Interviewer: The site is a helical stretch of an ABC transporter from Pseudomonadota, where greasy side chains sit among charged ones. How does a nanobody cover the former without stranding the latter?

The target sequence, possibly just one domain, is: MRAARRAAVAWLAAASLLGGCAAAGSPAASRDPLEPLNRAVFEFNDTVDRAVLEPVARRYHDYLPENLRMVIGNVFGNLADLWTAANQLLQGKPAEAASDLSRFVLNSTLGFAGLADIATPAGFEKHHEDFGQTLGRWGLPAGPYLVLPLLGPSSLRDAPGRFVDYQGDLVLAIDSAGQRNNALVLRTIDERAQLLRAQRLVEGAALDRYSFIRDGYLQRRRNQVYDGNPPEEEAPAYDSEDDPEAPGASGAPAAAPTTVPASVPRTDGNR

The starting nanobody is: DVQLVESGGGLVQPGGSLRLSCAASESISKIDPLAWYRQGPGEQRELVAVIFEDGSTLYADSVKGRFTISRDNAKNMVYLLMSNLRPEDTAVYYCNRDAYHPWGQGTQVTVSS

Predicted complex (target, then binder):
Amino acid sequence: MRAARRAAVAWLAAASLLGGCAAAGSPAASRDPLEPLNRAVFEFNDTVDRAVLEPVARRYHDYLPENLRMVIGNVFGNLADLWTAANQLLQGKPAEAASDLSRFVLNSTLGFAGLADIATPAGFEKHHEDFGQTLGRWGLPAGPYLVLPLLGPSSLRDAPGRFVDYQGDLVLAIDSAGQRNNALVLRTIDERAQLLRAQRLVEGAALDRYSFIRDGYLQRRRNQVYDGNPPEEEAPAYDSEDDPEAPGASGAPAAAPTTVPASVPRTDGNR
Amino acid sequence: DVQLVESGGGLVQPGGSLRLSCAASESISKIDPLAWYRQGPGEQRELVAVIFEDGSTLYADSVKGRFTISRDNAKNMVYLLMSNLRPEDTAVYYCNRDAYHPWGQGTQVTVSS
Repeated sequence: MRAARRAAVAWLAAASLLGGCAAAGSPAASRDPLEPLNRAVFEFNDTVDRAVLEPVARRYHDYLPENLRMVIGNVFGNLADLWTAANQLLQGKPAEAASDLSRFVLNSTLGFAGLADIATPAGFEKHHEDFGQTLGRWGLPAGPYLVLPLLGPSSLRDAPGRFVDYQGDLVLAIDSAGQRNNALVLRTIDERAQLLRAQRLVEGAALDRYSFIRDGYLQRRRNQVYDGNPPEEEAPAYDSEDDPEAPGASGAPAAAPTTVPASVPRTDGNR
Repeated sequence: DVQLVESGGGLVQPGGSLRLSCAASESISKIDPLAWYRQGPGEQRELVAVIFEDGSTLYADSVKGRFTISRDNAKNMVYLLMSNLRPEDTAVYYCNRDAYHPWGQGTQVTVSS
């Protein structure tokens, strides 16, 4: 894990050096002022994914029974609930924090150390909160779009937020380097396997995958920040419990929150 | 094996509108997502729009703001409302659930003065 952190820091430092003069002159006008750099990093990530991660995730999906994959997802989801509760509290949402903590306690005890999710049927809704969302709730704008080496889409706000999230990641707190690294690999494989269905949509089609993923990421993150549970998060197509598998869509219900024109409502006469 | 049949194509002038329909042989409530693709003369097939079961949508950059995808699960229909059509939108349009399922005959859309 420390080697991966050093590699990530080295890549971030290199990216900062390359993008420094471009960022200095343009604080606001474009959401993707670093597009040439981001495309290069995207192509690197895509190459690594196709060479290693995607083939492994496909074998994981094809050879492990669905019930076992669900159990694996439940365990990691339970570990994530604790950090989600911390972020709910930091955002000033104590009721949601208590609910997420209750999920962790219930699933850890009556759910056999997180193997079973009994909190959701009991009425404790699963949430996904991270420090990037906390920073956005505190007023920090997302800033320019960034693609991180091996870590994928992010932003100027969300990249340092990810570093803080690592401090609350219970998997990274595992003392045994062997057990920790195996758990991280398994989580990464499971998360990637959950995206295989969405991948089939775009395979063989002509589209700019970079822009497609960028626009989906930025829209999703904006909605996550502004109301804590934007309509896109309530689009529980297949995986109502997991944030990492959310389709790259703006899939929020509340598709018509036309109540927003509160400042100057168009009253009457509008038939 | 669900069969998807495209219809509604035709000749329109630039700036015109057209609504494409995709009829399914079985219930589309079990099919998520559903998508429209198009293939111009001598070009690769491209993804145009996607609709998910929960109603969320994604569009290609070239059609954002002009095209609208919708679905009607009760009628087993998927629609593509195309507005402000341009000559470059001329293509055979296909409805499918991903790139690995058999393609239908498609429906020709021609935008020409």

Designer: It needs to match both shape and charge. All structures and binding effects here come from computation, not measurement. Numbering runs sequentially along each chain, with no antibody scheme. Each variant is compared with the working design, the best so far, which begins as the starting nanobody.

Interviewer: Take the swap Y100D in the binder's CDR3. Y100 rests against target E203 and hydrogen-bonds to it. Does this improve predicted binding?

Designer: No, it makes it worse, and the binder has no reliable placement. Aspartate removes the ring and probably brings a negative charge near a glutamate.

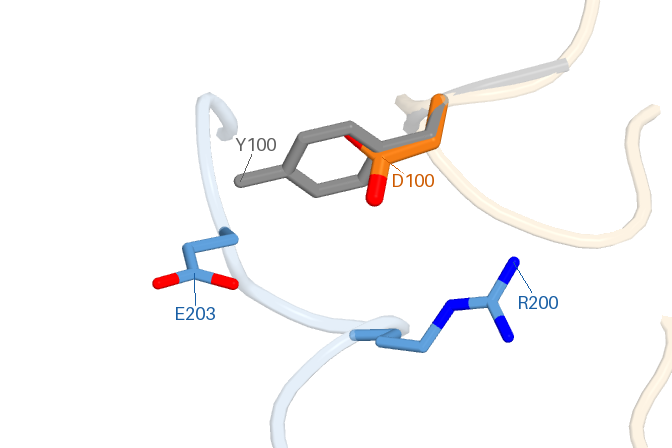
Y100D near target R200 and E203, with the old side chain gray, the new one orange and target residues blue. The close-ups each come from a single predicted structure, whose polar contacts are dashed; the text goes by what most predictions agree on, which may be fewer bonds.

Interviewer: Binder D98, also in CDR3, lies against target R200 and forms a salt bridge with it. Does D98Y help, or is it a liability?

Designer: It's a predicted liability, leaving the binding mode uncertain. Tyrosine cannot pair charges with arginine, which may explain the loss.

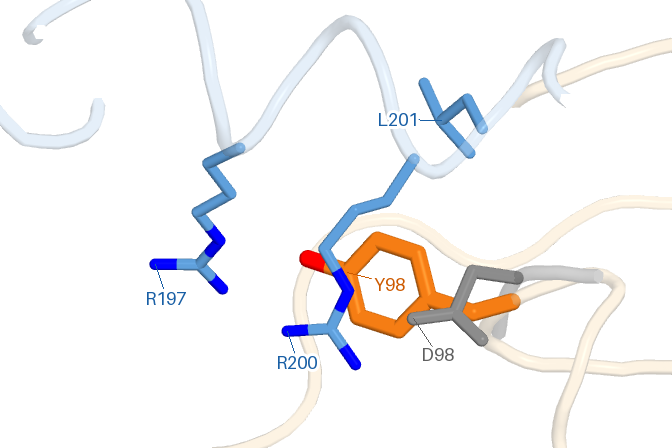
D98Y with target R197, R200 and L201.

Interviewer: In the binder's CDR2, F52 leans on target L201. Is the F52L variant predicted to bind more strongly?

Designer: No, it appears comparable, so the working design stays. The binder shifts and L52 finds no lasting partner, suggesting that the ring is dispensable.

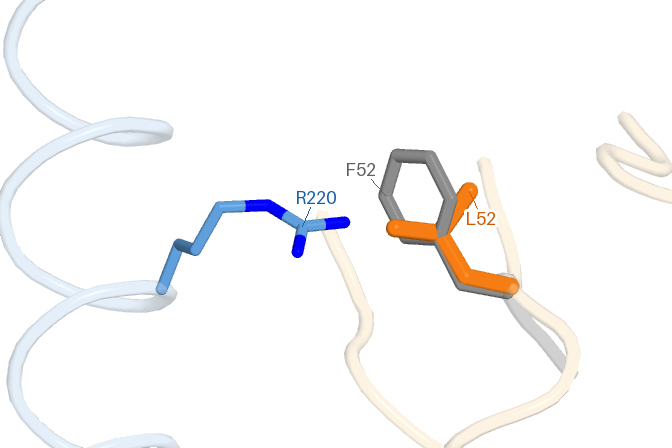
F52L beside target R220.

Interviewer: Binder D32, in CDR1, has a backbone hydrogen bond with target R197, while D54 in CDR2 has no consistent contact. Is the effect of D32M with D54Y on affinity positive, negative or null?

Designer: Negative, by prediction, with no trustworthy pose. Two acids give way to larger, uncharged residues beside an arginine-rich site, but I can't separate their effects.

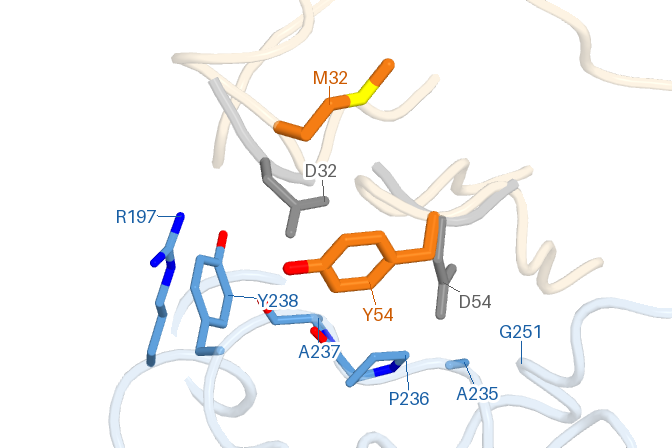
D32M and D54Y with target residues including R197, P236 and Y238.

Interviewer: Binder A35, in CDR1, just grazes target L201. Does A35D improve binding?

Designer: No, predicted binding worsens, and the model can't place the binder with confidence. Putting a charge beside a leucine likely costs it water without supplying a partner.

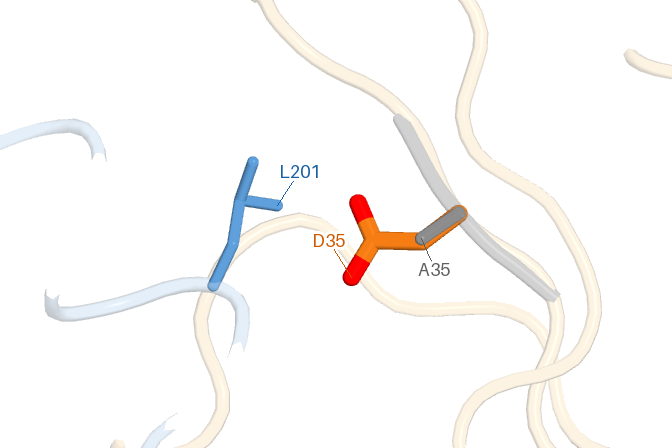
A35D beside target L201.

Interviewer: Consider V50I, D54N and D98T together. Binder V50, in CDR2, sits against target L201, D54 has no regular partner, and D98 pairs with target R200. Improvement or liability?

Designer: A liability in the model, again without a dependable pose. Losing the salt bridge would fit the D98Y result, though any of the three could contribute.

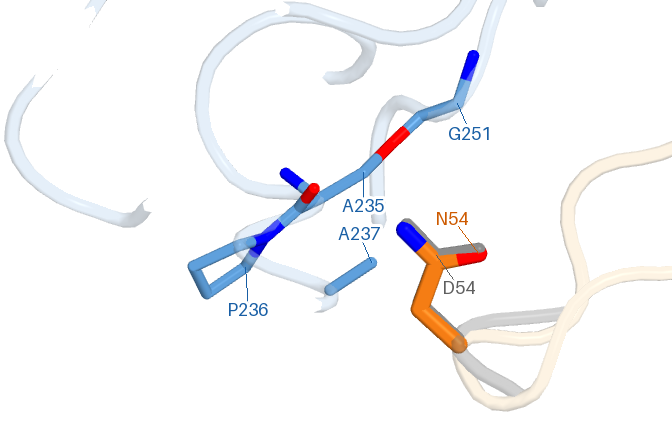
D54N with target A235, P236, A237 and G251.

Interviewer: What about D32E with L58V? Binder D32 has its backbone bond to target R197, and L58 in CDR2 contacts target F212. Is stronger binding predicted?

Designer: Yes, it appears stronger, and this becomes the working design. The binder shifts, E32 keeps the backbone bond, and neighboring I31 adds one to R197. V58 touches both F212 and G216 on the target. A shorter side chain may let the helix sit closer, but neither swap gets sole credit.

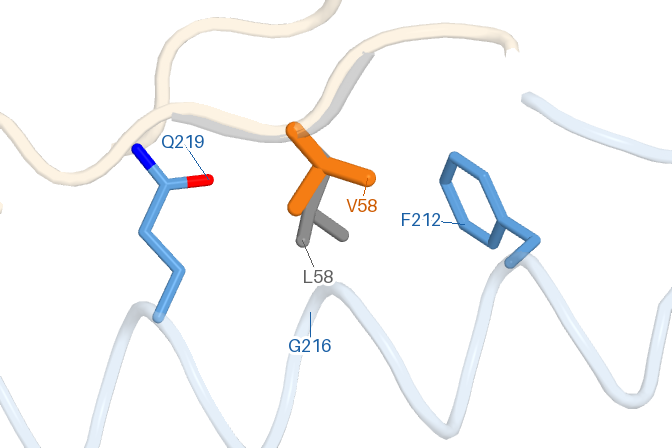
L58V with target F212, G216 and Q219.

Interviewer: Binder T57, in CDR2, hydrogen-bonds to target Q219. Is the effect of T57G positive, negative or null?

Designer: Null, as computed, so we keep threonine. G57 only brushes Q219. In a shifted pose, binder S56 meets target N223 and K64 rests on target D215, while Y37 leaves target A205. The gains and losses may cancel.

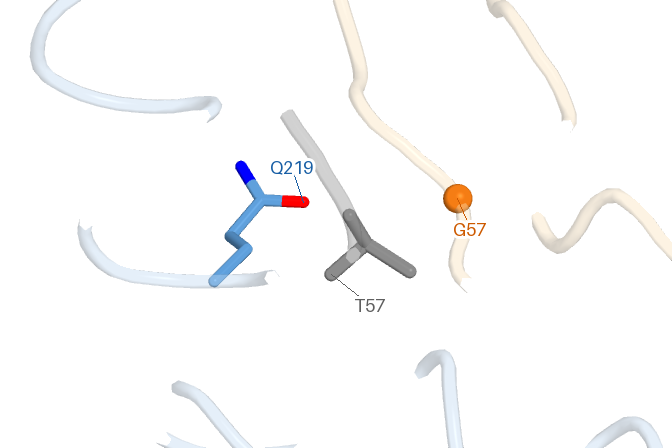
T57G beside target Q219.

Interviewer: Next door, binder S56 makes only glancing contact with target R220 and N223. Does S56T improve binding?

Designer: Yes, in the prediction, and it joins the working design. T56 settles against target Q219, and binder F52 regains L201 as the pose adjusts, though the I31 bond to R197 and the V58 contact with G216 go. Threonine's extra methyl plausibly adds packing while preserving a hydroxyl.

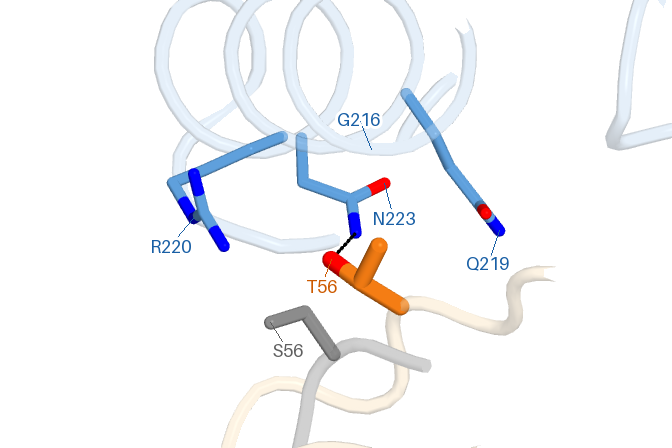
S56T with target G216, Q219, R220 and N223.

Interviewer: Now V50M, F52L and R97D. At this stage binder V50 contacts target F212, F52 contacts L201, and R97 in CDR3 skims L201. Do they help, or are they a liability?

Designer: They improve predicted binding, and all three carry forward. M50 spans target L201, V202 and F212. L52 has no stable contact, and D97 lightly touches R197 and L201. The binder moves, bringing its P33, Y37 and L47 against target A198, L201 and V202, respectively. Its D61 moves away from the like-charged target D208, but D98 stops packing against R200 and Y100 loses its bond to E203.

Methionine may fill the hydrophobic patch better, and removing R97 may ease repulsion near the target's arginines. Both are inferences, since the swaps come together.

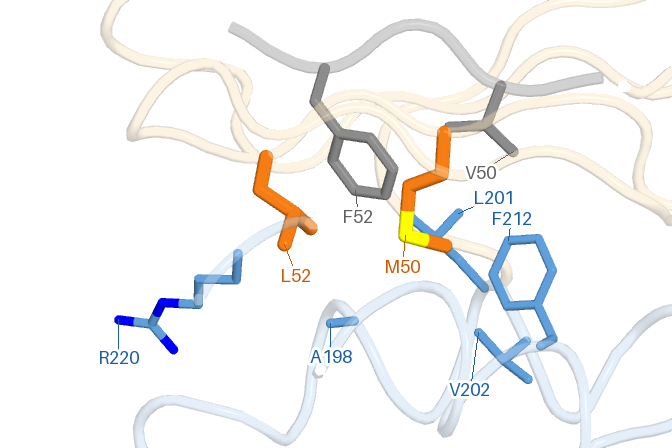
V50M and F52L with target A198, L201, V202, F212 and R220.

Interviewer: Binder T57 now only grazes target Q219. On this background, is T57G predicted to bind more strongly?

Designer: Yes, it appears to, and it enters the working design. G57 still just brushes Q219, so the contact changes lie elsewhere. Binder P33 gains a backbone bond to target R197, and framework E46 meets L207. A backbone pairing between binder R45 and target A206 gives way to one between L47 and A205.

With threonine's hydrogen bond already gone, glycine may cost little and let the binder reseat. A swap's value can depend on its background.

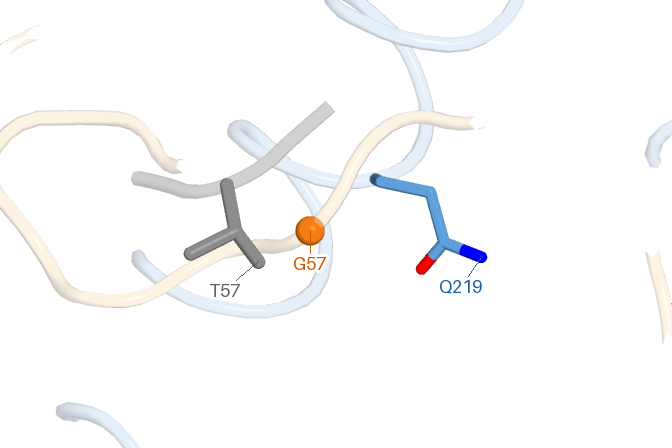
T57G next to target Q219.

Interviewer: From that glycine, with its faint touch on target Q219, is the effect of G57N positive, negative or null?

Designer: The predicted effect is negative. N57 makes no more of Q219, the new P33, E46 and L47 interactions disappear, and the R45 pairing returns. Binder D97 gains a salt bridge to target R197 and L47 meets L207, evidently not enough. A side chain here may hinder the reseating.

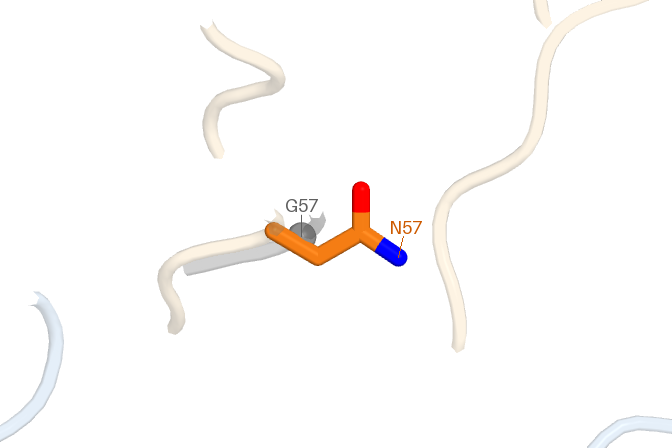
Close-up of G57N in the binder.

Interviewer: Take L34M, M50V and V58L. Binder L34 in CDR1 grazes target L201, M50 covers L201, V202 and F212, and V58 contacts F212, D215 and G216. Does the combination improve binding?

Designer: No, predicted binding is far worse, and the binder adopts a different pose. M34 and V50 scarcely reach L201, and L58 retains only G216. Losing coverage of F212 from both 50 and 58 is a plausible cause, though no swap is isolated.

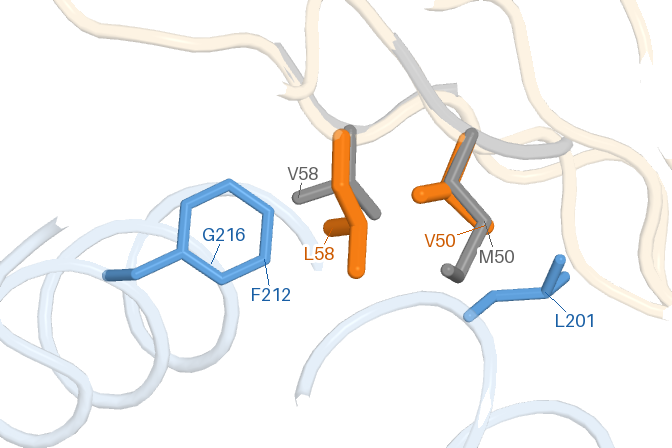
M50V and V58L with target L201, F212 and G216.

Interviewer: Back at binder G57, still skimming target Q219, is G57Y an improvement or a liability?

Designer: A liability, the model says. The ring hardly engages Q219. Binder P33 merely rests on target R197 without its backbone bond, L47 replaces E46 against L207, and the backbone pairing reverts to R45. This echoes asparagine, suggesting that glycine helps through the pose it allows.

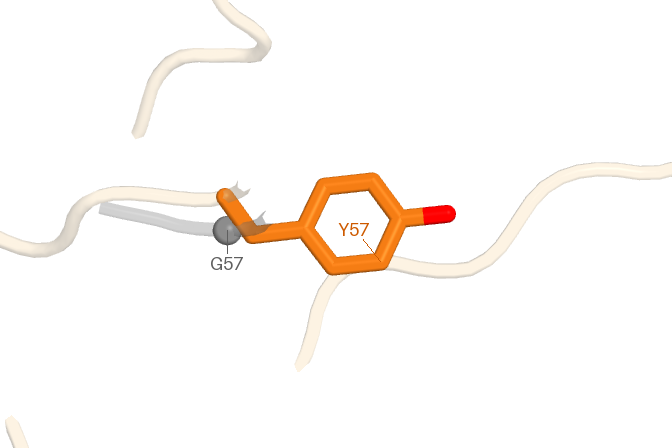
Close-up of G57Y in the binder.

Interviewer: Binder T56 now lies against target Q219 and R220 and hydrogen-bonds to N223. Is the T56N variant predicted to bind more strongly?

Designer: No, it appears much weaker. N56 still bonds to N223 and rests against it, but gives up Q219 and R220. The shifted binder also loses its P33 bond to R197, its E46 contact with L207 and its L52 contact with R220, despite gaining a D97 salt bridge to R197. Threonine's compact, branched shape seems to matter beyond its hydrogen bond.

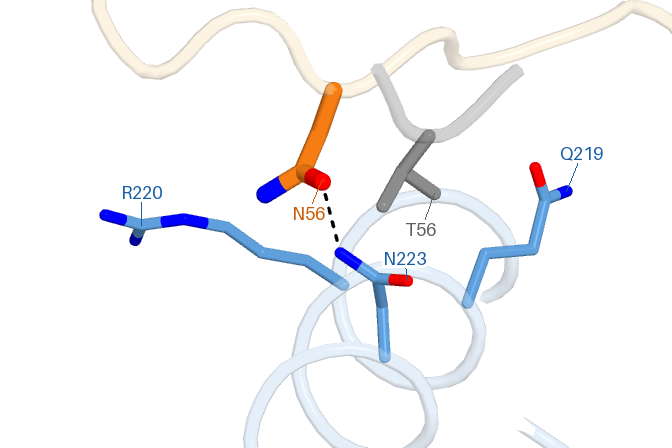
T56N with target Q219, R220 and N223.

Interviewer: In CDR2, binder L52 rests on target R220, and Y59 lightly touches F212. Is the effect of L52A with Y59D positive, negative or null?

Designer: Strongly negative in the prediction, with no convincing placement. Alanine shortens the reach toward R220, and aspartate puts a charge near a hydrophobic ring. Either or both could be responsible.

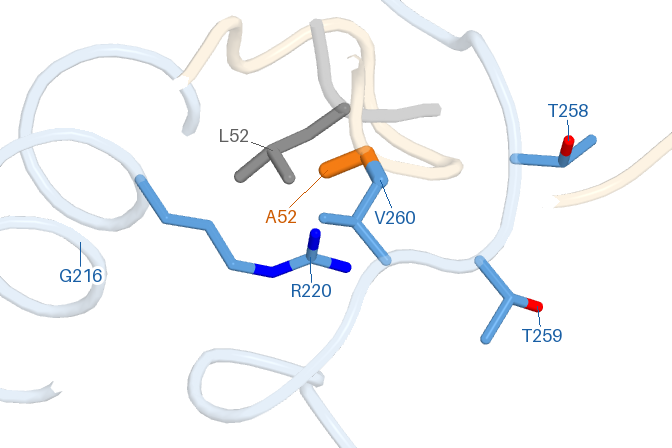
L52A with target residues including G216 and R220.

Interviewer: Binder D54 now hydrogen-bonds to target N223 through both backbone and side chain. Does D54Q improve binding?

Designer: No, it's predicted to make binding worse. Q54 keeps a hydrogen bond to N223, but the backbone bond goes, the pose shifts, and binder E46 leaves target L207. Aspartate's short reach or its charge may suit this spot better.

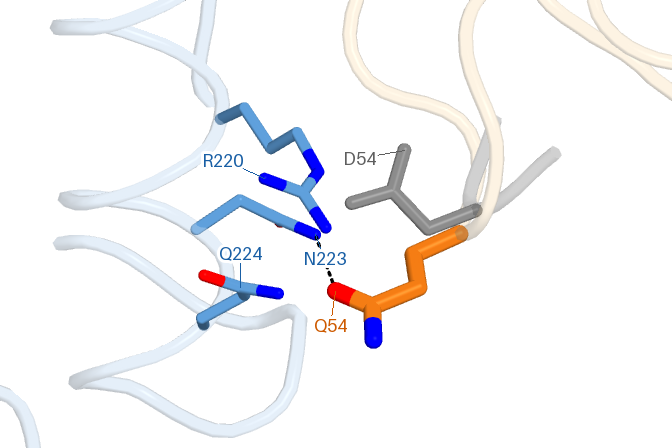
D54Q with target R220, N223 and Q224.

Interviewer: Which design comes out best overall?

Designer: The one carrying D32E, V50M, F52L, S56T, T57G, L58V and R97D. Its predicted binding is far better than the starting nanobody's, and the model is confident of its interface.

Its sequence is: DVQLVESGGGLVQPGGSLRLSCAASESISKIEPLAWYRQGPGEQRELVAMILEDGTGVYADSVKGRFTISRDNAKNMVYLLMSNLRPEDTAVYYCNDDAYHPWGQGTQVTVSS

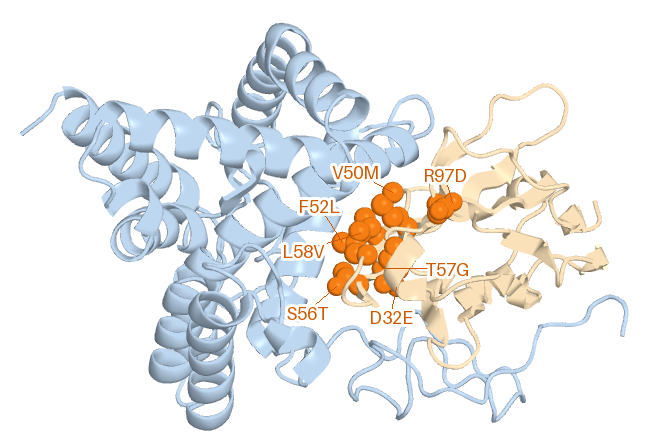
The final complex, with the target pale blue, the binder pale orange and side chains that differ from the start as orange spheres.

Interviewer: So what does this target want from a binder?

Designer: The predictions favor a hydrophobic center with polar edges. Target L201, V202 and F212 are covered by flexible M50 and compact V58, helped by P33 and framework Y37 and L47. Along target Q219, R220 and N223, they favor a small, branched hydroxyl residue at binder 56 and aspartate at 54, with leucine at 52 reaching R220. Glycine is preferred at 57 once the surrounding swaps are in place.

At the other edge, binder residues 31 to 33 hold target R197 through backbone bonds, D98 pairs with R200, and A99 and Y100 lie against that arginine. Framework K64 and R19 add salt bridges to target D215 and D243, although binder D61 remains close to the like-charged D215.

The predictions disfavor acids at binder 35 and 100, removing the acid at 98, asparagine at 56, and added side chains at 57. They also argue against trading broad packing and backbone bonds for a salt bridge, since the one from binder D97 to target R197 appears in variants predicted to bind more weakly.